# Mutating a helical minibinder against a lipid A 3-O-deacylase-related protein

A binder for this site had to cover a broad stretch of β-strands and loops, rich in aliphatic and aromatic side chains but interrupted by polar groups. The chemical problem was to bury the greasy surface without stranding hydrogen-bond donors and acceptors away from water. The target was a lipid A 3-O-deacylase-related protein from Simiduia agarivorans, possibly one domain of it, and the binder was a three-helix protein of 82 residues.

Target sequence: MLALGGGPQLHTDKQTNRAIALDAHLLSHRYSAVQTWHLGFSAAHLSAHTPDAENNALWALSIYPQLNLPLPWAKSHDAFFYVRTLAPTWISETRLGERKQGNHFVFQSQVGVGFRFGEQNRWSANLGYRHYSNAGLDEPNEGMDATLLLTLGRRL

Starting binder: DDDDDDDDDDEDDDERDEEEYIETIILSIRLFRHMEDPDVNPPEIVPLLFEFMDVMKKFRRDDEDDPIVIFFRRIAEFLETR

This is the structural model for those sequences.
Amino acid sequence: MLALGGGPQLHTDKQTNRAIALDAHLLSHRYSAVQTWHLGFSAAHLSAHTPDAENNALWALSIYPQLNLPLPWAKSHDAFFYVRTLAPTWISETRLGERKQGNHFVFQSQVGVGFRFGEQNRWSANLGYRHYSNAGLDEPNEGMDATLLLTLGRRL
Amino acid sequence: DDDDDDDDDDEDDDERDEEEYIETIILSIRLFRHMEDPDVNPPEIVPLLFEFMDVMKKFRRDDEDDPIVIFFRRIAEFLETR
């Protein structure tokens, strides 16, 4: 899956971000009629645009759990809500523009909506919001956001 | 074919699936909001994570521990020691 996006950094008015990511679901399991879980890997390049930054780019490498739930008006799992949470992440720099993390360890979180299409539902597209922060484990904890992230994927 | 014989199962499955959907999505959103909150304290996350793991197990159709529940249990243990 290839993701592109960005937008205004939340909790400040002086920074916008851009994101490019490659995500892969490595394991998938349907837990019930409702829950589908994925365990995956994400490699993201985040960049910031801000007047005063000493560092404006970093890499983030994550192992993520993702939950998919079917949308209530859809009659199938082809349209879904999804969430990622508590995804352990390594960041190459502790600063992205104005945003600082106290350590190279953070968590990825993401929410969004997506759908599968094409023959045998092998294509997918989703739109979401991705967040990286250390969840208060280290000071400072100044989150880094891709406020809109468009993802396109294909299953073999 | 034997749809009349299975109507009770369909009703129970629909109520269980709707309950599962509602509980799961609410907890997922609450957990995401805590992770996004710049003022979050790690101890505040742990009770929600245990509640979320309980919901995951409640609606699962087998009783085996699985990698996702183990993953979140390890995260919860990590957060408790910080």
């Amino acid at each position: 899956m290839l993701a592109l996006g960005g937008g205004p950094q939340l909790h400040t008015d002086k920074q916008t971000n851009r994101a490019i990511a490659l995500d892969a679901h490595l394991l998938s399991h349907r837990y019930s009629a409702v829950q589908t879980w994925h365990l995956g890997f994400s490699a993201a390049h985040l960049s910031a645009h801000t007047p005063d930054a000493e560092n404006n780019a970093l890499w983030a490498l994550s192992i993520y759990p993702q939950l998919n739930l079917p949308l209530p008006w859809a009659k199938s799992h082809d349209a879904f809500f999804y969430v990622r949470t508590l995804a352990p992440t390594w960041i190459s720099e502790t600063r992205l523009g104005e945003r600082k993390q106290g350590n190279h360890f953070v968590f990825q979180s993401q929410v969004g909506v997506g759908f599968r299409f094409g023959e045998q539902n092998r294509w997918s597209a989703n739109l979401g919001y991705r967040h990286y922060s250390n969840a208060g484990l280290d000071e400072p904890n100044e989150g880094m956001d891709a406020t809109l992230l468009l993802t396109l994927g294909r299953r073999l | 074919d034997d749809d009349d014989d299975d109507d009770d199962d369909d009703e129970d499955d629909d109520e269980r699936d709707e309950e599962e959907y509602i509980e799961t999505i609410i907890l997922s959103i609450r957990l995401f909001r805590h992770m996004e909150d710049p003022d979050v304290n790690p101890p505040e996350i742990v009770p929600l994570l245990f509640e979320f793991m309980d919901v995951m197990k409640k609606f699962r159709r087998d009783d085996e521990d699985d990698p996702i529940v183990i993953f979140f249990r390890r995260i919860a243990e990590f957060l408790e020691t910080r």

All structures and binding outcomes described here were computed, and none was measured. Each mutant was made from the parent, the best design up to that point, and was discarded unless predicted to improve on it.

## T24V+F52E+F59L

The main point about T24V+F52E+F59L was that it weakened the predicted interaction. In helix 1, V24 kept the threonine's contacts with target Q35 and L69, and in helix 2, L59 stayed marginal. E52 still lay against target W37, but replacing a ring with a carboxylate beside an indole plausibly carried a desolvation cost.

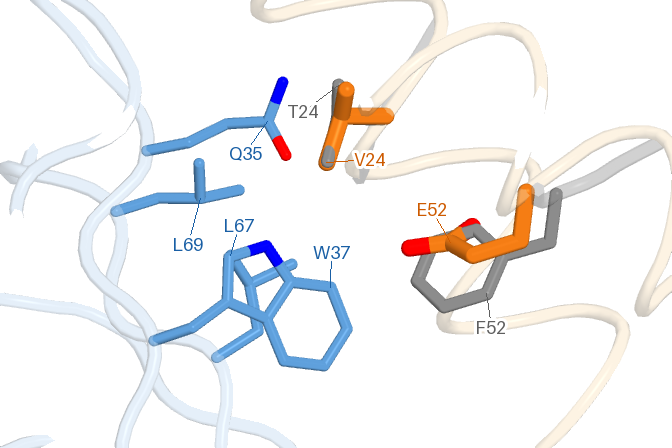
T24V and F52E near target Q35, W37 and L69, with old side chains gray, new ones orange and target residues blue. Throughout, dashed lines are the polar contacts of just the one model drawn; the text follows the consensus of the predictions, so the two can differ.

## Y21F+M35V+R60K

Introducing Y21F+M35V+R60K greatly increased predicted affinity, and this mutant became the parent. In helix 1, F21 stayed on target L69 and P72 but lost the hydrogen bond to the P70 backbone. V35 retained only target L86, giving up F107, A135 and backbone bonds to H131 and S133. The loop residue K60 remained on target Y31.

These losses did not explain the gain. The binder may have settled differently, since its F32 reached target V83, and its M56 and R61 formed backbone hydrogen bonds to target Q35 and Y31, respectively.

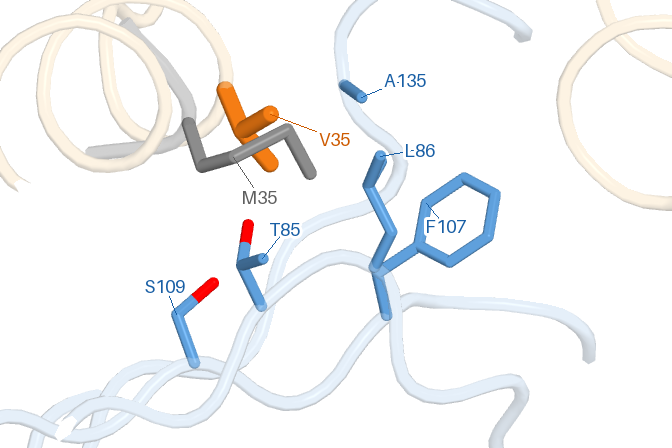
M35V beside target L86, F107 and A135.

## F32A+M56I+F72L

When F32A+M56I+F72L was introduced, modelled binding weakened sharply. Alanine vacated most of the patch that F32 had covered, including target V83, V111 and Y129. I56 lost the backbone bond to target Q35. In helix 3, L72 left target P65 and T85 and only grazed W37. Lost aromatic packing was a plausible cause, although this mutant could not apportion it.

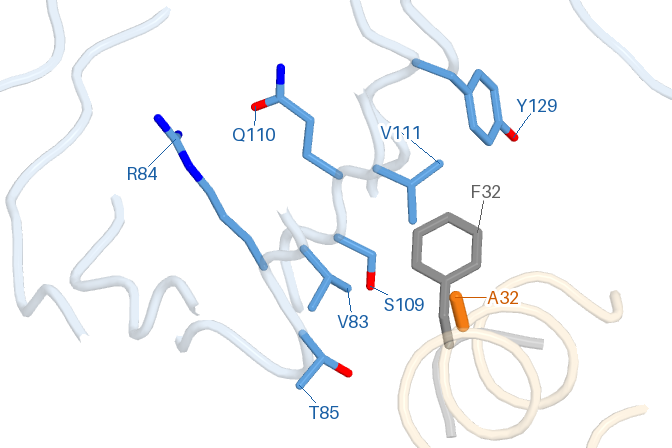
F32A facing target V83, V111 and Y129.

## D66T+V69D

Compared with the parent, D66T+V69D produced tighter predicted binding, and both mutations were carried forward. In the loop before helix 3, T66 lost the aspartate's hydrogen bond to target Y31 but added packing on H29. D69, replacing a valine that had hardly reached Y31, both packed on it and hydrogen-bonded to it. The carboxylate had in effect moved onto the helix, perhaps better placed for the phenolic hydroxyl.

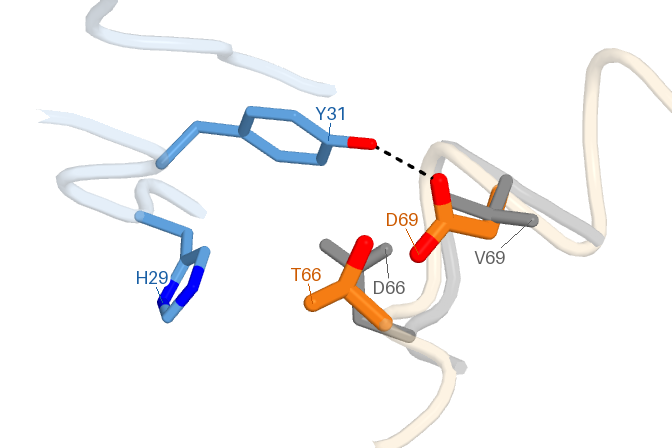
D66T and V69D beside target H29 and Y31.

## F32A+F59Y

The F32A+F59Y mutant showed essentially unchanged predicted binding and was set aside. A32 again abandoned most of the ring's contacts, while Y59 remained as peripheral to target Y31, S32 and Q35 as the phenylalanine had been. Unless Y59 compensated in some unseen way, F32 was dispensable, pointing to F72L or M56I for the earlier large loss.

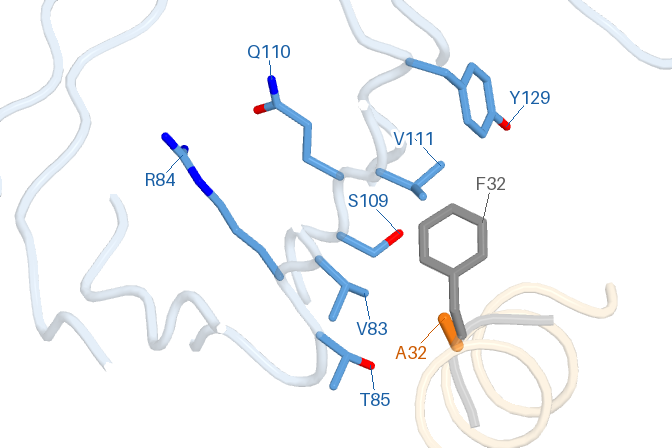
F32A opposite target V83, T85 and Y129.

## S28G+M56I+R61K

S28G+M56I+R61K probably impaired binding, according to the prediction. I56 kept its contacts with target Y31, Q35 and W37. K61 preserved the backbone bond to target Y31 and no longer placed a positive charge close to R30. The contacts thus offered little explanation, although glycine in helix 1 and a β-branched residue in helix 2 could have made the helices less stable.

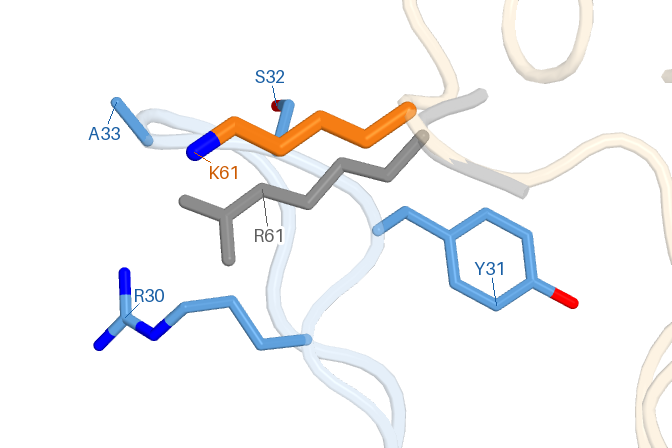
R61K near target R30, Y31 and S32.

## E36Y+D37T

The notable feature of E36Y+D37T was a weaker predicted interaction. At the end of helix 1, Y36 still lay on target Y129 and H131 but traded a hydrogen bond with Y129 for one with H11. T37 made no persistent contact, where the aspartate had brushed target N141. Binder V40 and P42 lost target A135 and G136, suggesting that the ring had displaced the adjoining loop.

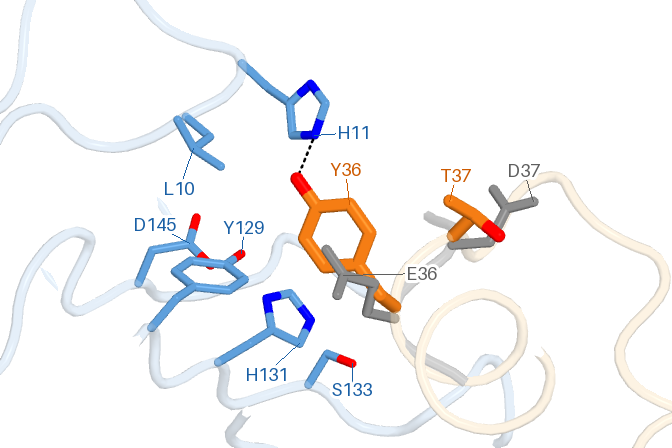
E36Y and D37T near target H11, Y129 and H131.

## F21E+K60R+R61Y

Introducing F21E+K60R+R61Y greatly decreased predicted affinity. R60 added a hydrogen bond to target Q35, and Y61 added bonds to the target backbone at S32 and A33. E21, however, lost the ring's packing on target L69 and L71. A charge at this nonpolar patch probably outweighed the new polar contacts.

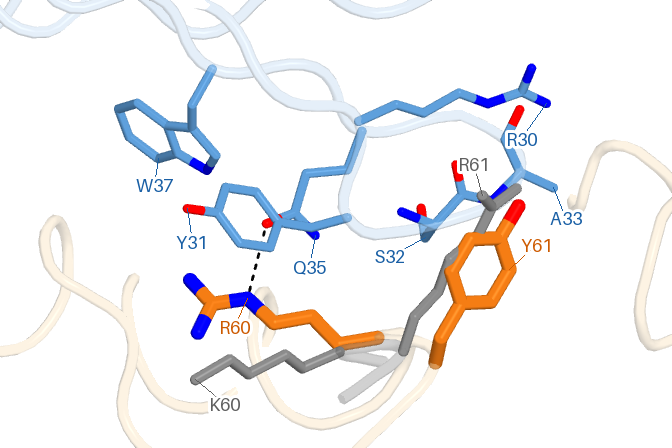
R61Y and K60R beside target Y31, S32, A33 and Q35.

## F21L+I45F+L79M

With F21L+I45F+L79M in place, modelled binding became much weaker. L21 kept target L69 and P72 but exchanged L71 for P70, and M79 retained target F107 and L137. In helix 2, the previously marginal position 45 now packed on target L86, while binder V35 lost that contact. Crowding around L86 or the missing ring at 21 could have been responsible.

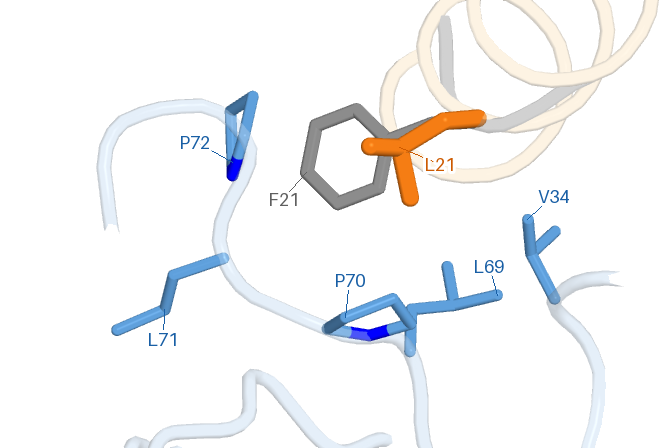
F21L against target L69, P70, L71 and P72.

## F52M+K60T+D69Y

Relative to the parent, F52M+K60T+D69Y gave looser predicted binding. M52 and T60 stayed on target W37 and Y31, respectively. Y69 lost the aspartate's hydrogen bond and made only glancing contact with Y31. Although binder T66 gained a bond to that tyrosine, the result was consistent with a preference for aspartate at 69.

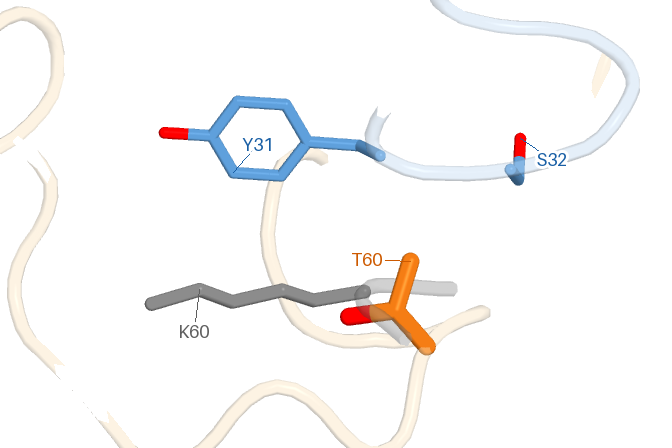
K60T beside target Y31 and S32.

## E20Q+T66V

The E20Q+T66V mutant showed greatly reduced predicted binding. In helix 1, E20 had hydrogen-bonded to target S32 and Q35, whereas Q20 kept only the bond to S32. V66 packed on target H29 and Y31 as threonine had. Both changes preserved shape, suggesting that the carboxylate, the hydroxyl or both mattered.

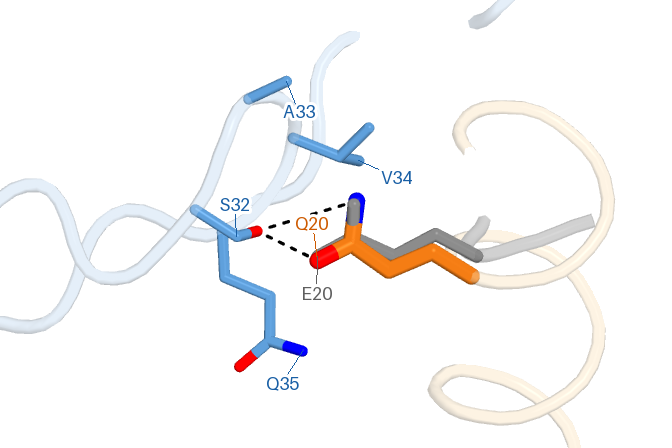
E20Q near target S32, V34 and Q35.

## E20V+F59I+F71L

E20V+F59I+F71L was predicted to impair binding severely. V20 could form neither of the glutamate's hydrogen bonds, and in helix 3, L71 kept target P65 and P88 but no longer reached L39. I59 gained packing on target Y31 and Q35, yet binder T24, I29 and F32 each lost a contact, as though helix 1 had shifted.

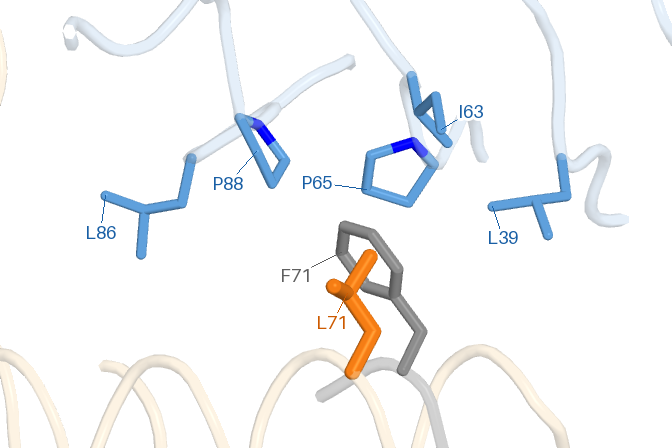
F71L facing target L39, P65 and P88.

## F21N+I25F+F71W

What stood out for F21N+I25F+F71W was a weakened predicted interaction. N21 hydrogen-bonded to the target P70 backbone but gave up packing on L69, L71 and P72. F25 kept target F81 and also lost L69. W71 added target A87 to the phenylalanine's contacts, which apparently did not repay the uncovering of L69.

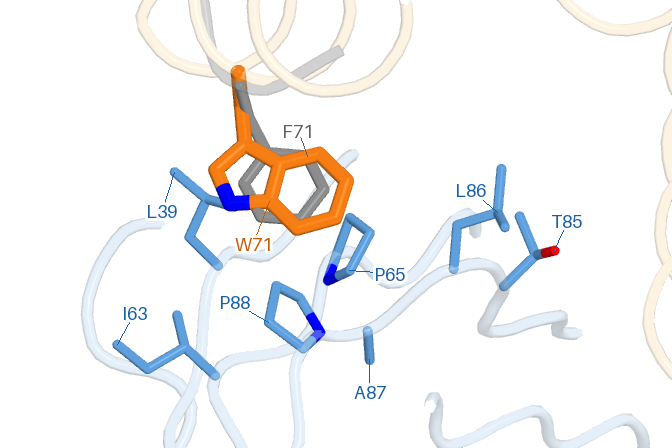
F71W among target L39, P65, A87 and P88.

## E20V+F71L

Introducing E20V+F71L decreased predicted affinity. Once more the hydrogen bonds to target S32 and Q35 disappeared, along with packing on L39. The decline was milder than when F59I accompanied this pair, implicating the isoleucine despite its added contacts.

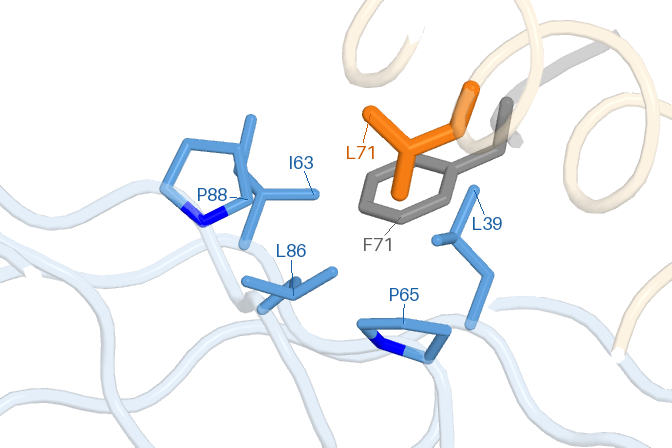
F71L near target L39, I63 and P88.

## E36M+V40A+F59Y

When E36M+V40A+F59Y was introduced, modelled binding improved, and this mutant became the parent. M36 lost the hydrogen bond to target Y129 but still packed on Y129 and H131. The loop residue A40 stayed on target A135, Y59 remained peripheral, and binder T66 gained a hydrogen bond to target Y31. Methionine may have fitted the target's rings at less desolvation cost than glutamate and more flexibly than tyrosine, but its contribution was not isolated.

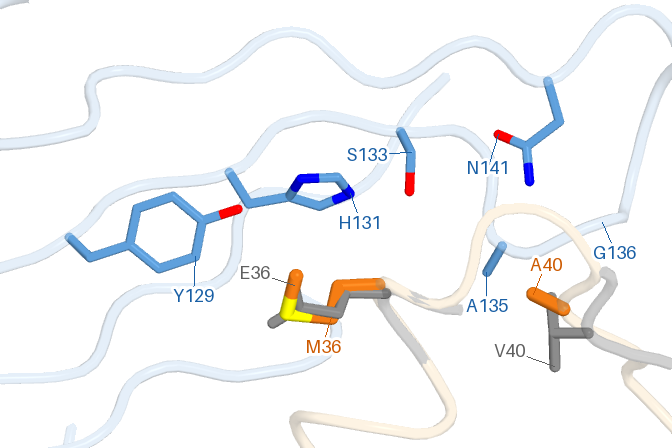
E36M and V40A beside target Y129, H131 and A135.

## D17N+I75Y

Against the parent, D17N+I75Y produced far looser predicted binding. N17 stayed on target V34. In helix 3, Y75 kept target L86 and P88, reached F107 and hydrogen-bonded to the L86 backbone. Binder T24, I29 and L31 meanwhile lost packing on target Q35, F81 and L86, suggesting that the larger side chain had wedged helix 1 away.

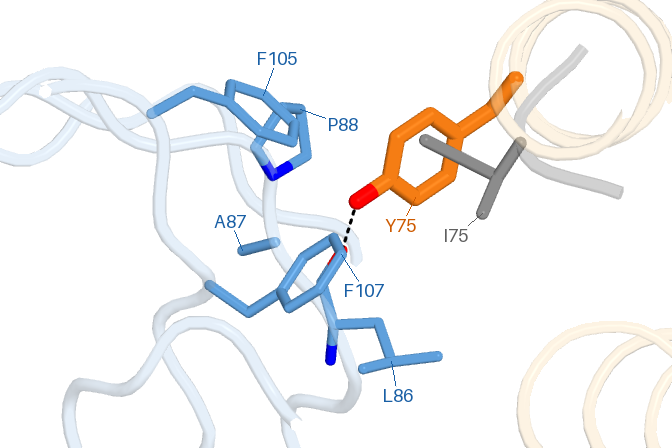
I75Y against target L86, P88 and F107.

## E20S+P42M+I75F

The E20S+P42M+I75F mutant showed greatly reduced predicted binding. S20 lost both of the glutamate's hydrogen bonds. In helix 2, M42 kept target L137 and exchanged G136 for F107 and A135. F75 also reached F107, and the same helix 1 packing was lost as with tyrosine, supporting the inference that a ring was too bulky there.

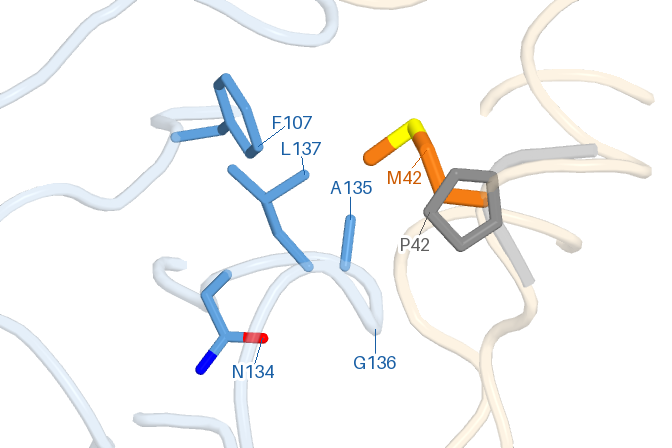
P42M near target F107, A135 and L137.

## The best design and the preferences of the site

The best design carried Y21F+M35V+R60K, D66T+V69D and E36M+V40A+F59Y. It was predicted to bind far better than the starting binder, with a confidently modelled interface.

Final binder: DDDDDDDDDDEDDDERDEEEFIETIILSIRLFRHVMDPDANPPEIVPLLFEFMDVMKKYKRDDEDTPIDIFFRRIAEFLETR

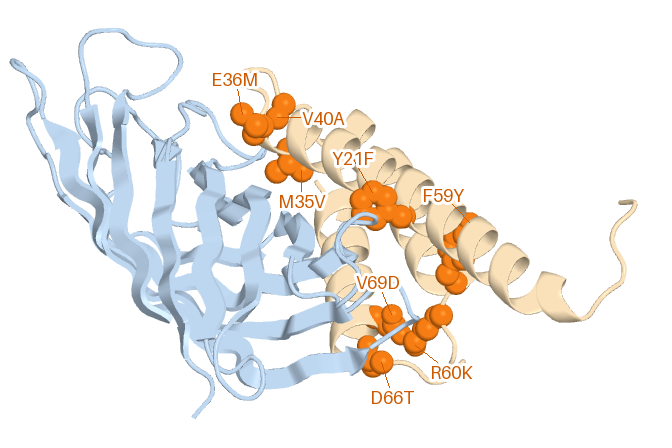
The final complex, with the target pale blue, the binder pale orange and side chains that differ from the start as orange spheres.

Because mutations were always combined, most preferences remained inferences. The predictions favored binder phenylalanines at 21 against target L69 and P72, at 52 against W37, at 71 against L39, P65 and P88, and at 72 against W37, P65 and T85. F32 appeared more expendable than its broad footprint implied. Aliphatic side chains suited binder V35 and I75 around target L86, and flexible methionines suited positions 36 and 56, against target Y129 and Y31, respectively.

The favored polar anchors were binder E20, bonded to target S32 and Q35, and binder T66 and D69, bonded to target Y31. The predictions disfavored replacing E20, putting carboxylates at 21 or 52, isoleucine at 56 or 59, and rings at 45 or 75, where extra contacts came with lost packing elsewhere.